Engineer: The target is a PAAR motif protein from Cyanobacteriota, possibly a single domain of it, and the site consists of short strands and nearby loops.

The target sequence is: MGKPAARKGDLVVTSCTHQVQGQPPAPAPPIVAPMPIPFQGKFEQKLSKKVKIGGKLVALKGSQGKTQAHPPIPPPGTSPIKFVKEPNKTAEITKGSSSVKIEGKPVARIGDPVKTCSELPPPHGTVTPGPGKPTKVFIGG

The starting minibinder, 63 residues long, is: GKEEFEVTLIMDKDGNITIKSVEIEYDEVDFDEEKLREAVRKNPDKKKEKDKLRTTIRMPFKQ

Computed backbone of the complex, before any changes:
Amino acid sequence: MGKPAARKGDLVVTSCTHQVQGQPPAPAPPIVAPMPIPFQGKFEQKLSKKVKIGGKLVALKGSQGKTQAHPPIPPPGTSPIKFVKEPNKTAEITKGSSSVKIEGKPVARIGDPVKTCSELPPPHGTVTPGPGKPTKVFIGG
Amino acid sequence: GKEEFEVTLIMDKDGNITIKSVEIEYDEVDFDEEKLREAVRKNPDKKKEKDKLRTTIRMPFKQ
Repeated sequence: MGKPAARKGDLVVTSCTHQVQGQPPAPAPPIVAPMPIPFQGKFEQKLSKKVKIGGKLVALKGSQGKTQAHPPIPPPGTSPIKFVKEPNKTAEITKGSSSVKIEGKPVARIGDPVKTCSELPPPHGTVTPGPGKPTKVFIGG
Repeated sequence: GKEEFEVTLIMDKDGNITIKSVEIEYDEVDFDEEKLREAVRKNPDKKKEKDKLRTTIRMPFKQ
């Protein structure tokens, strides 16, 4: 049995790790620590141009979603200064079906791996269903 | 003009459709669950594989 097709509006909900600089109370100098930063993205970019499943454009390997709020949560006991490296706030589906391709790219499924802007090695999450009725069209793989 | 493509479908006992093999490069297609189920049901040459029905059908591109 395959997995349900991923489509426009499906999600990645995960936590990135970013180095964040924070300011402790005086006279201590700023510190840097790896911090968990929520990432919630909706796949809406680089989808199939013309192929839909159940009325929604199909997501592919390489389809992208951007997270909204992704603030530098500071180390405990500090005020936030900045991300050490500014995150690009973008997720990308990194694998799809080996046997079902659209526009030269593997079709993505619910559960397929996603990379984000996390500073840890990928994978960072998986495709999960967006709001609405999930499709019962599965993609083999 | 009109073009068709082949798609291999598997339908399980609960009516869930798996698309097993297809390549679509440029044409507009909407894979509708009920139309895929109906296409499997109507196909006289579908083959049984381990409690599932497997068939290859031709589908038209949307113009």

How do they meet?

Analyst: All structures and binding outcomes here come from computed predictions, not measurements. The binder's second strand forms backbone hydrogen bonds with target F138, G140, S99, K101 and E103, while its third strand pairs with target K50, K52 and G54. Binder I19, I24, V29, F31 and L36 cover a hydrophobic surface made of target V51, I53, V100, V137 and I139.

Engineer: With that design as the reference, what does I24->Y/D27->F do?

Analyst: The modelled interface deteriorates. Binder I24, on the second strand, rests against target V51, while loop residue D27 only grazes target K50 and V51. The aromatic rings may be too bulky here, but the candidate has no reliable placement, and neither change is isolated.

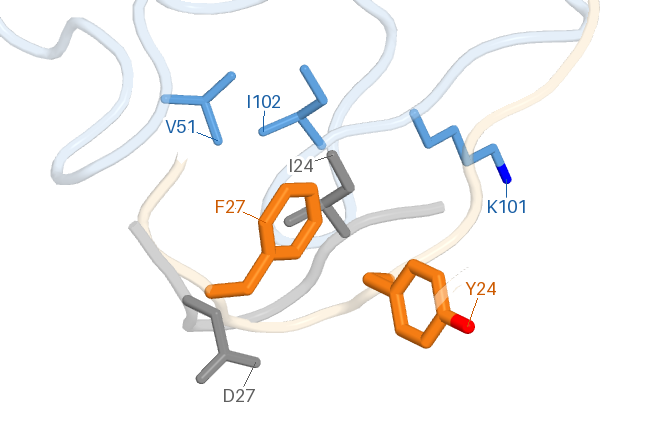
Binder changes I24->Y/D27->F near target V51, K101 and I102, with old side chains gray, new ones orange and target residues blue. Only one of the repeated predictions is pictured each time, with dashes for its possible hydrogen bonds; the text follows the consensus of the predictions, so the two can differ.

Engineer: What about N16->F?

Analyst: It is disfavored by the calculation. Binder N16, on the second strand, lies against target F138. A phenylalanine could in principle stack with that ring, but the predicted complex is too uncertain to show what it does.

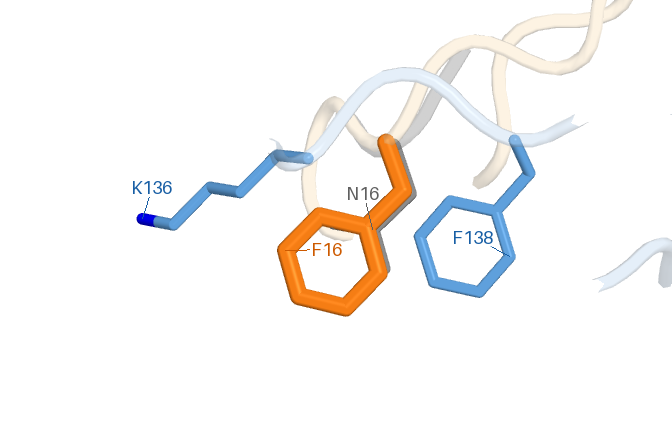
Binder change N16->F with target K136 and F138.

Engineer: And D30->F/E33->N?

Analyst: That pair is predicted to diminish binding. Binder D30, on the third strand, touches target K52 and hydrogen-bonds to the backbone of G54 and G55. Binder E33, in the first helix, bonds to the target K136 backbone and contacts V137. Phenylalanine cannot make aspartate's side-chain bonds, and asparagine has less reach than glutamate. Either could matter, though the new contacts are unresolved.

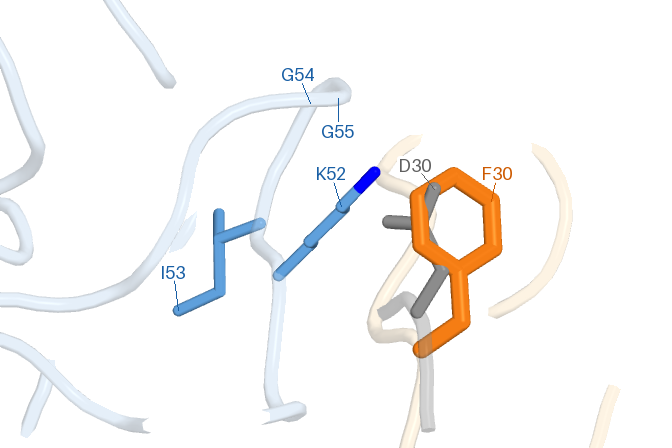
Binder change D30->F beside target K52, I53, G54 and G55.

Engineer: How does I17->A/V29->E fare?

Analyst: The modelled interaction gets much weaker. Binder I17 pairs through its backbone with target F138, and binder V29 pairs with target K50 and K52 while covering V51. Both changes remove branched side chains that suit strands, and one puts a charge beside a hydrophobic residue. These are plausible causes only, as no dependable arrangement emerges.

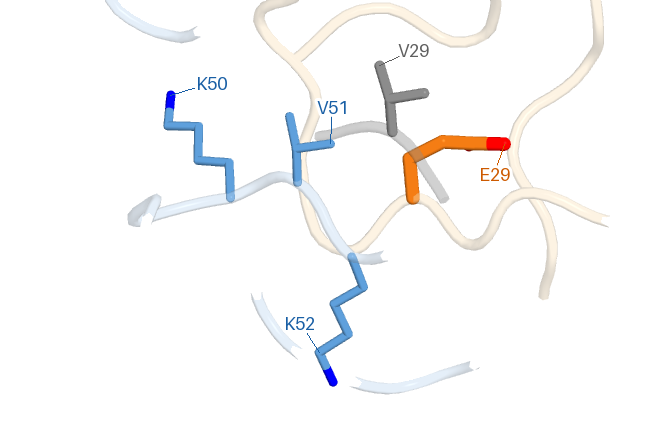
Binder change V29->E beside target K50, V51 and K52.

Engineer: What happens with I24->P/L36->S?

Analyst: The calculation strongly disfavors it and cannot place the binder with confidence. Binder I24 makes backbone hydrogen bonds with target K101 and E103, and proline lacks the amide hydrogen that such pairing uses. Binder L36, in the first helix, meets target V137, which a small polar serine would probably cover poorly.

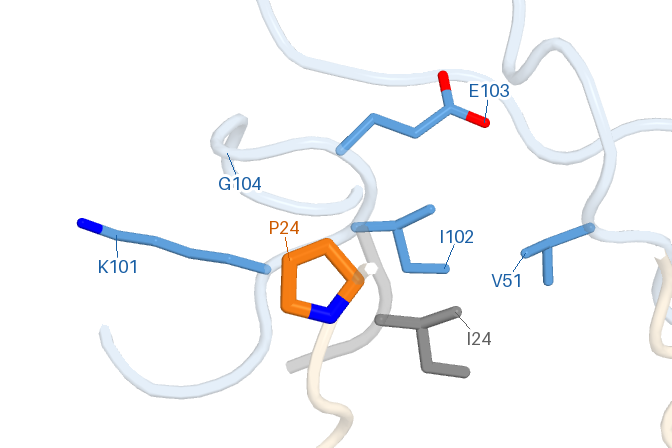
Binder change I24->P with target V51, K101, I102, E103 and G104.

Engineer: And L36->A alone?

Analyst: The modelled interaction gets weaker. The new geometry is uncertain, but alanine probably falls short of target V137, which leucine reaches. Since alanine suits helices well, lost hydrophobic contact is a likelier cause than poor helix propensity.

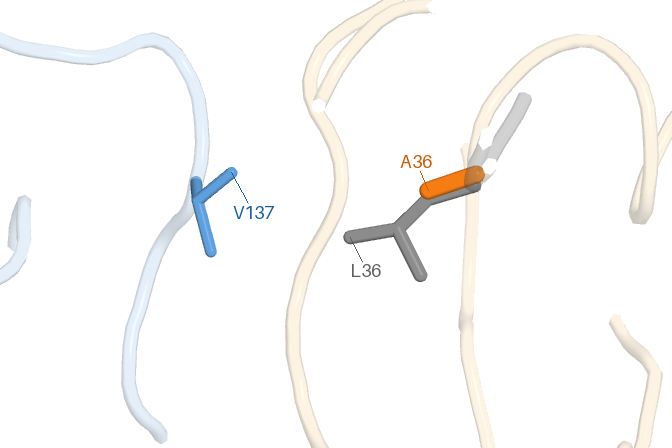
Binder change L36->A near target V137.

Engineer: What does E23->W give?

Analyst: Predicted binding stays about the same. Binder E23, on the second strand, hardly reaches target K101. Tryptophan lies against that lysine, and binder V22 gains contact with target V100, but the added contact brings no clear benefit.

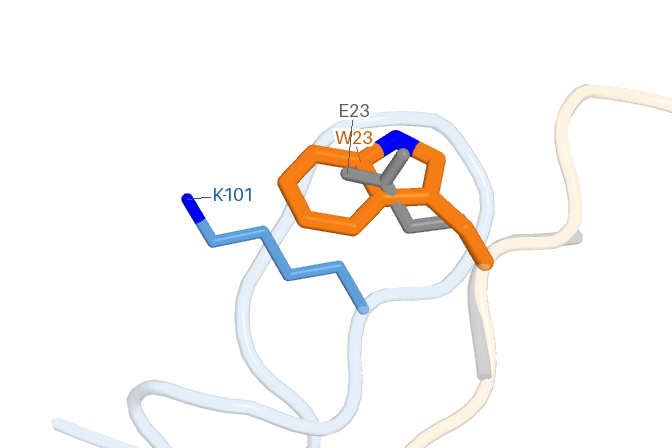
Binder change E23->W beside target K101.

Engineer: E23->Q, then?

Analyst: The calculation has no real preference. Glutamine keeps glutamate's shape without its charge and has the same marginal contact with target K101, suggesting that attraction between those opposite charges contributes little.

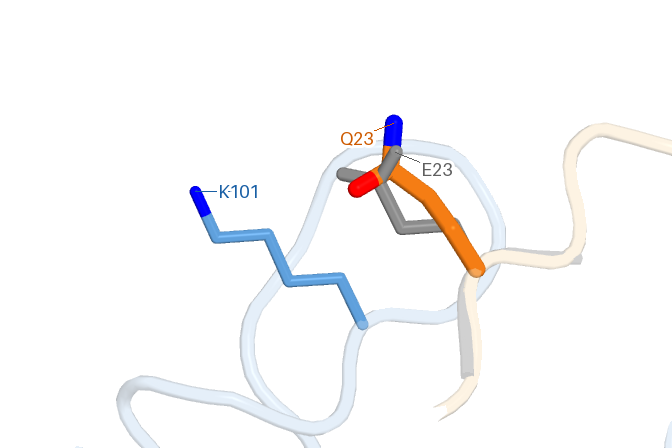
Binder change E23->Q near target K101.

Engineer: And E23->V?

Analyst: The modelled interface holds steady. Valine also just brushes target K101, so this position tolerates aromatic, polar and branched side chains. The starting design remains the reference.

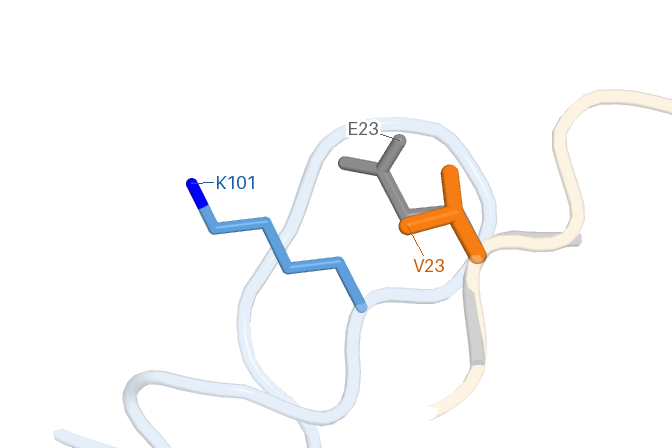
Binder change E23->V with target K101.

Engineer: What about V22->L?

Analyst: The modelled interface improves, and this candidate becomes the reference. Like valine, binder L22 holds the second strand to target S99 and K101 through backbone hydrogen bonds, but it also presses against V100. The longer side chain probably fills that hydrophobic spot better. Merely touching V100 seems insufficient, since valine does so in the E23->W candidate without a gain.

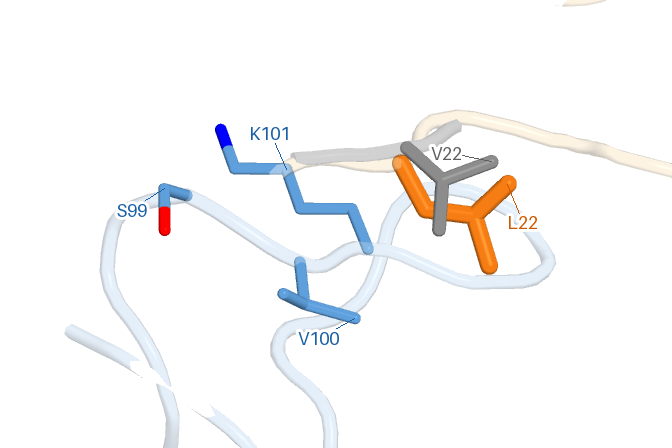
Binder change V22->L beside target S99, V100 and K101.

Engineer: On that reference, how does T18->L/I19->M compare?

Analyst: It leaves predicted binding essentially unchanged and is not kept. On the second strand, binder L18 adds target I139 to threonine's contact with F138. Binder M19 retains the backbone pairing and the contacts with target V100 and I139, but loses V137. Hydrogen bonds also appear from binder I17 to target K136, and from binder E33 to target T135 and K136. The gains and the loss may offset each other.

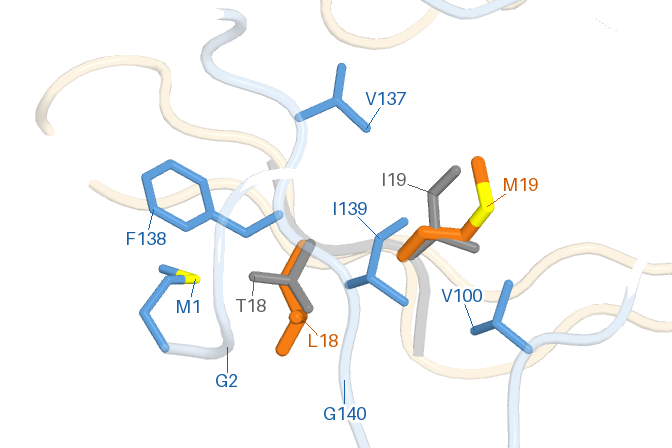
Binder changes T18->L/I19->M with target M1, G2, V100 and V137 through G140.

Engineer: What comes of E23->D/E25->R?

Analyst: The modelled interaction gets much stronger, and both changes join the reference. The direct contacts do not explain it: binder D23 still only skims target K101, and loop residue R25 skims E103, as glutamate does, plus G104. Elsewhere, binder L22 gains target I102 while binder I24 loses its contact with target V51. Relief of charge repulsion near target E103 or a small strand shift might contribute, but neither change can be credited alone.

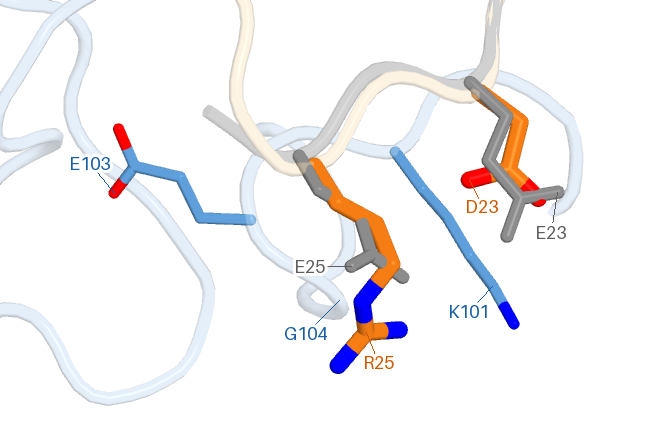
Binder changes E23->D/E25->R near target K101, E103 and G104.

Engineer: How about S21->R/V29->I?

Analyst: It is neither favored nor disfavored, so the reference stands. Binder position 21, on the second strand, stays at the fringe of target S99 and V100. Binder I29 preserves valine's backbone pairing and its contact with target V51, as suits a similar branched side chain. The backbone hydrogen bond from binder Y26 to target K50 disappears without evident cost.

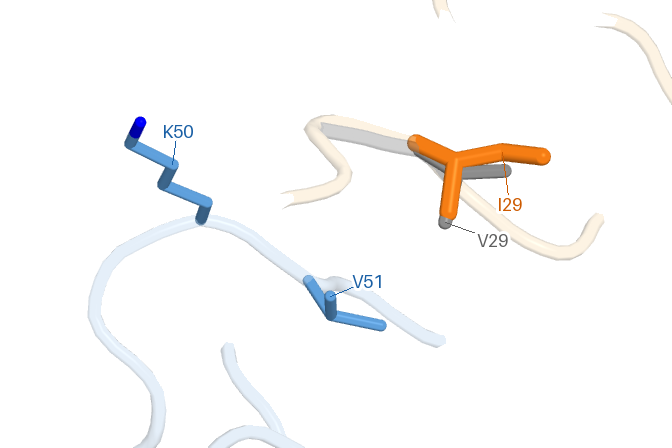
Binder change V29->I beside target K50 and V51.

Engineer: And K20->R/D30->L?

Analyst: The modelled interface deteriorates sharply. On the second strand, binder R20 keeps lysine's backbone bond to target S99 and adds a side-chain bond, and binder E33 gains a bond to the target K136 backbone. Binder L30 still touches target K52 but loses aspartate's hydrogen bonds to G54 and G55. That loss is the likelier cause and fits the candidate containing D30->F, although neither isolates position 30.

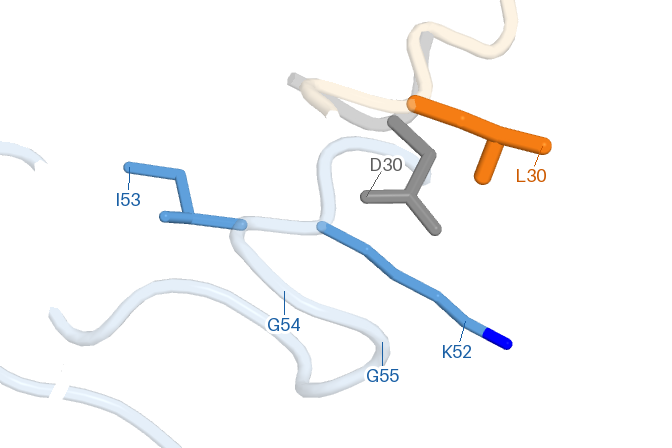
Binder change D30->L with target K52, I53, G54 and G55.

Engineer: What does S21->R/D27->G do?

Analyst: It is predicted to boost binding and becomes the reference. The contacts offer little explanation. Before and after, binder position 21 scarcely meets target S99 and V100, and position 27 scarcely meets target K50 and V51. Binder Y26 again loses its bond to target K50. Since S21->R is neutral alongside V29->I, glycine may be helping the loop turn, but that remains an inference.

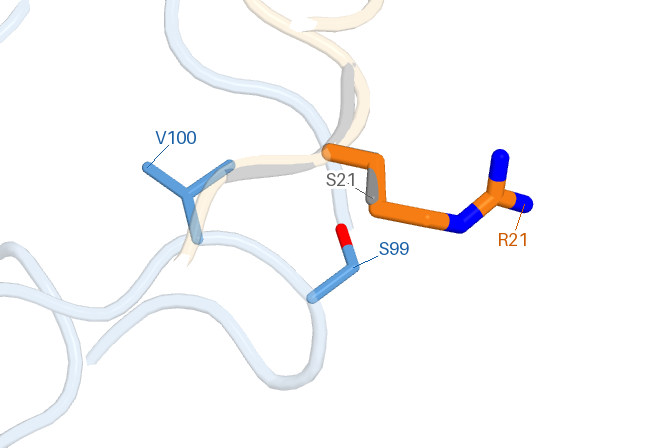
Binder change S21->R near target S99 and V100.

Engineer: And I17->V/R25->E?

Analyst: The modelled interaction is about as strong as before, and the reference stays. Binder V17 keeps the backbone bond with target F138, and binder T18 gains contact with target I139. Binder E25, like arginine, makes only glancing contact around target E103. Restoring glutamate at no apparent cost argues against a simple charge explanation for the E23->D/E25->R gain, though I17->V could mask an effect.

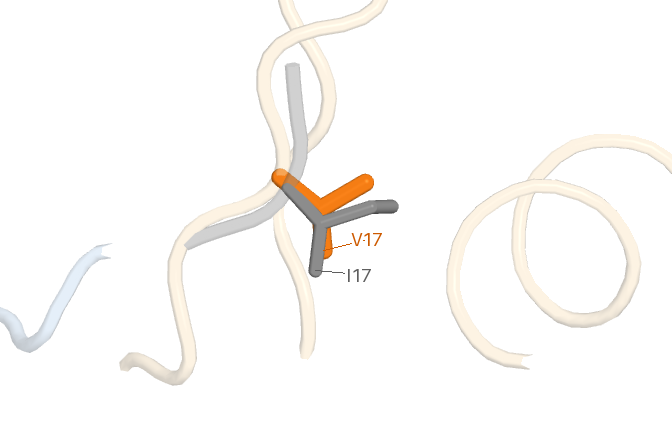
Binder change I17->V, with no target residue close enough to be drawn.

Engineer: Which design comes out best overall?

Analyst: The one carrying S21->R/V22->L/E23->D/E25->R/D27->G. The calculation strongly favors it over the start, and its interface is predicted with confidence.

Its sequence is: GKEEFEVTLIMDKDGNITIKRLDIRYGEVDFDEEKLREAVRKNPDKKKEKDKLRTTIRMPFKQ

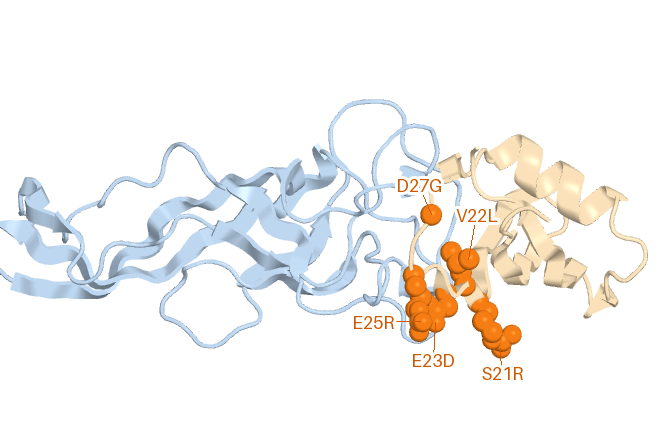
The whole final complex, with the target pale blue, the binder pale orange and side chains that differ from the start as orange spheres.

Engineer: So what does this target want from a binder?

Analyst: The predictions favor strands that pair with its backbone through binder positions 17, 19, 22, 24, 29 and 31, supported by hydrophobic side chains. Binder I19 covers target V100, V137 and I139, and leucine is preferred to valine at binder position 22, beside target V100 and I102. Target V51 suits binder I24 and a valine or isoleucine at 29. Binder F31 covers target V51 and I53, and binder L36 reaches target V137. Aspartate appears worth keeping at binder position 30, where it bonds to the target's G54 and G55 loop.

At the binder's periphery, the calculation favors D23 with R25, and R21 with G27, as pairs, for reasons the contacts leave open. It disfavors phenylalanine at 16 and a shortened side chain at 36. On the less certain evidence of paired changes, it also argues against proline or tyrosine at 24, glutamate at 29 and hydrophobic replacements at 30.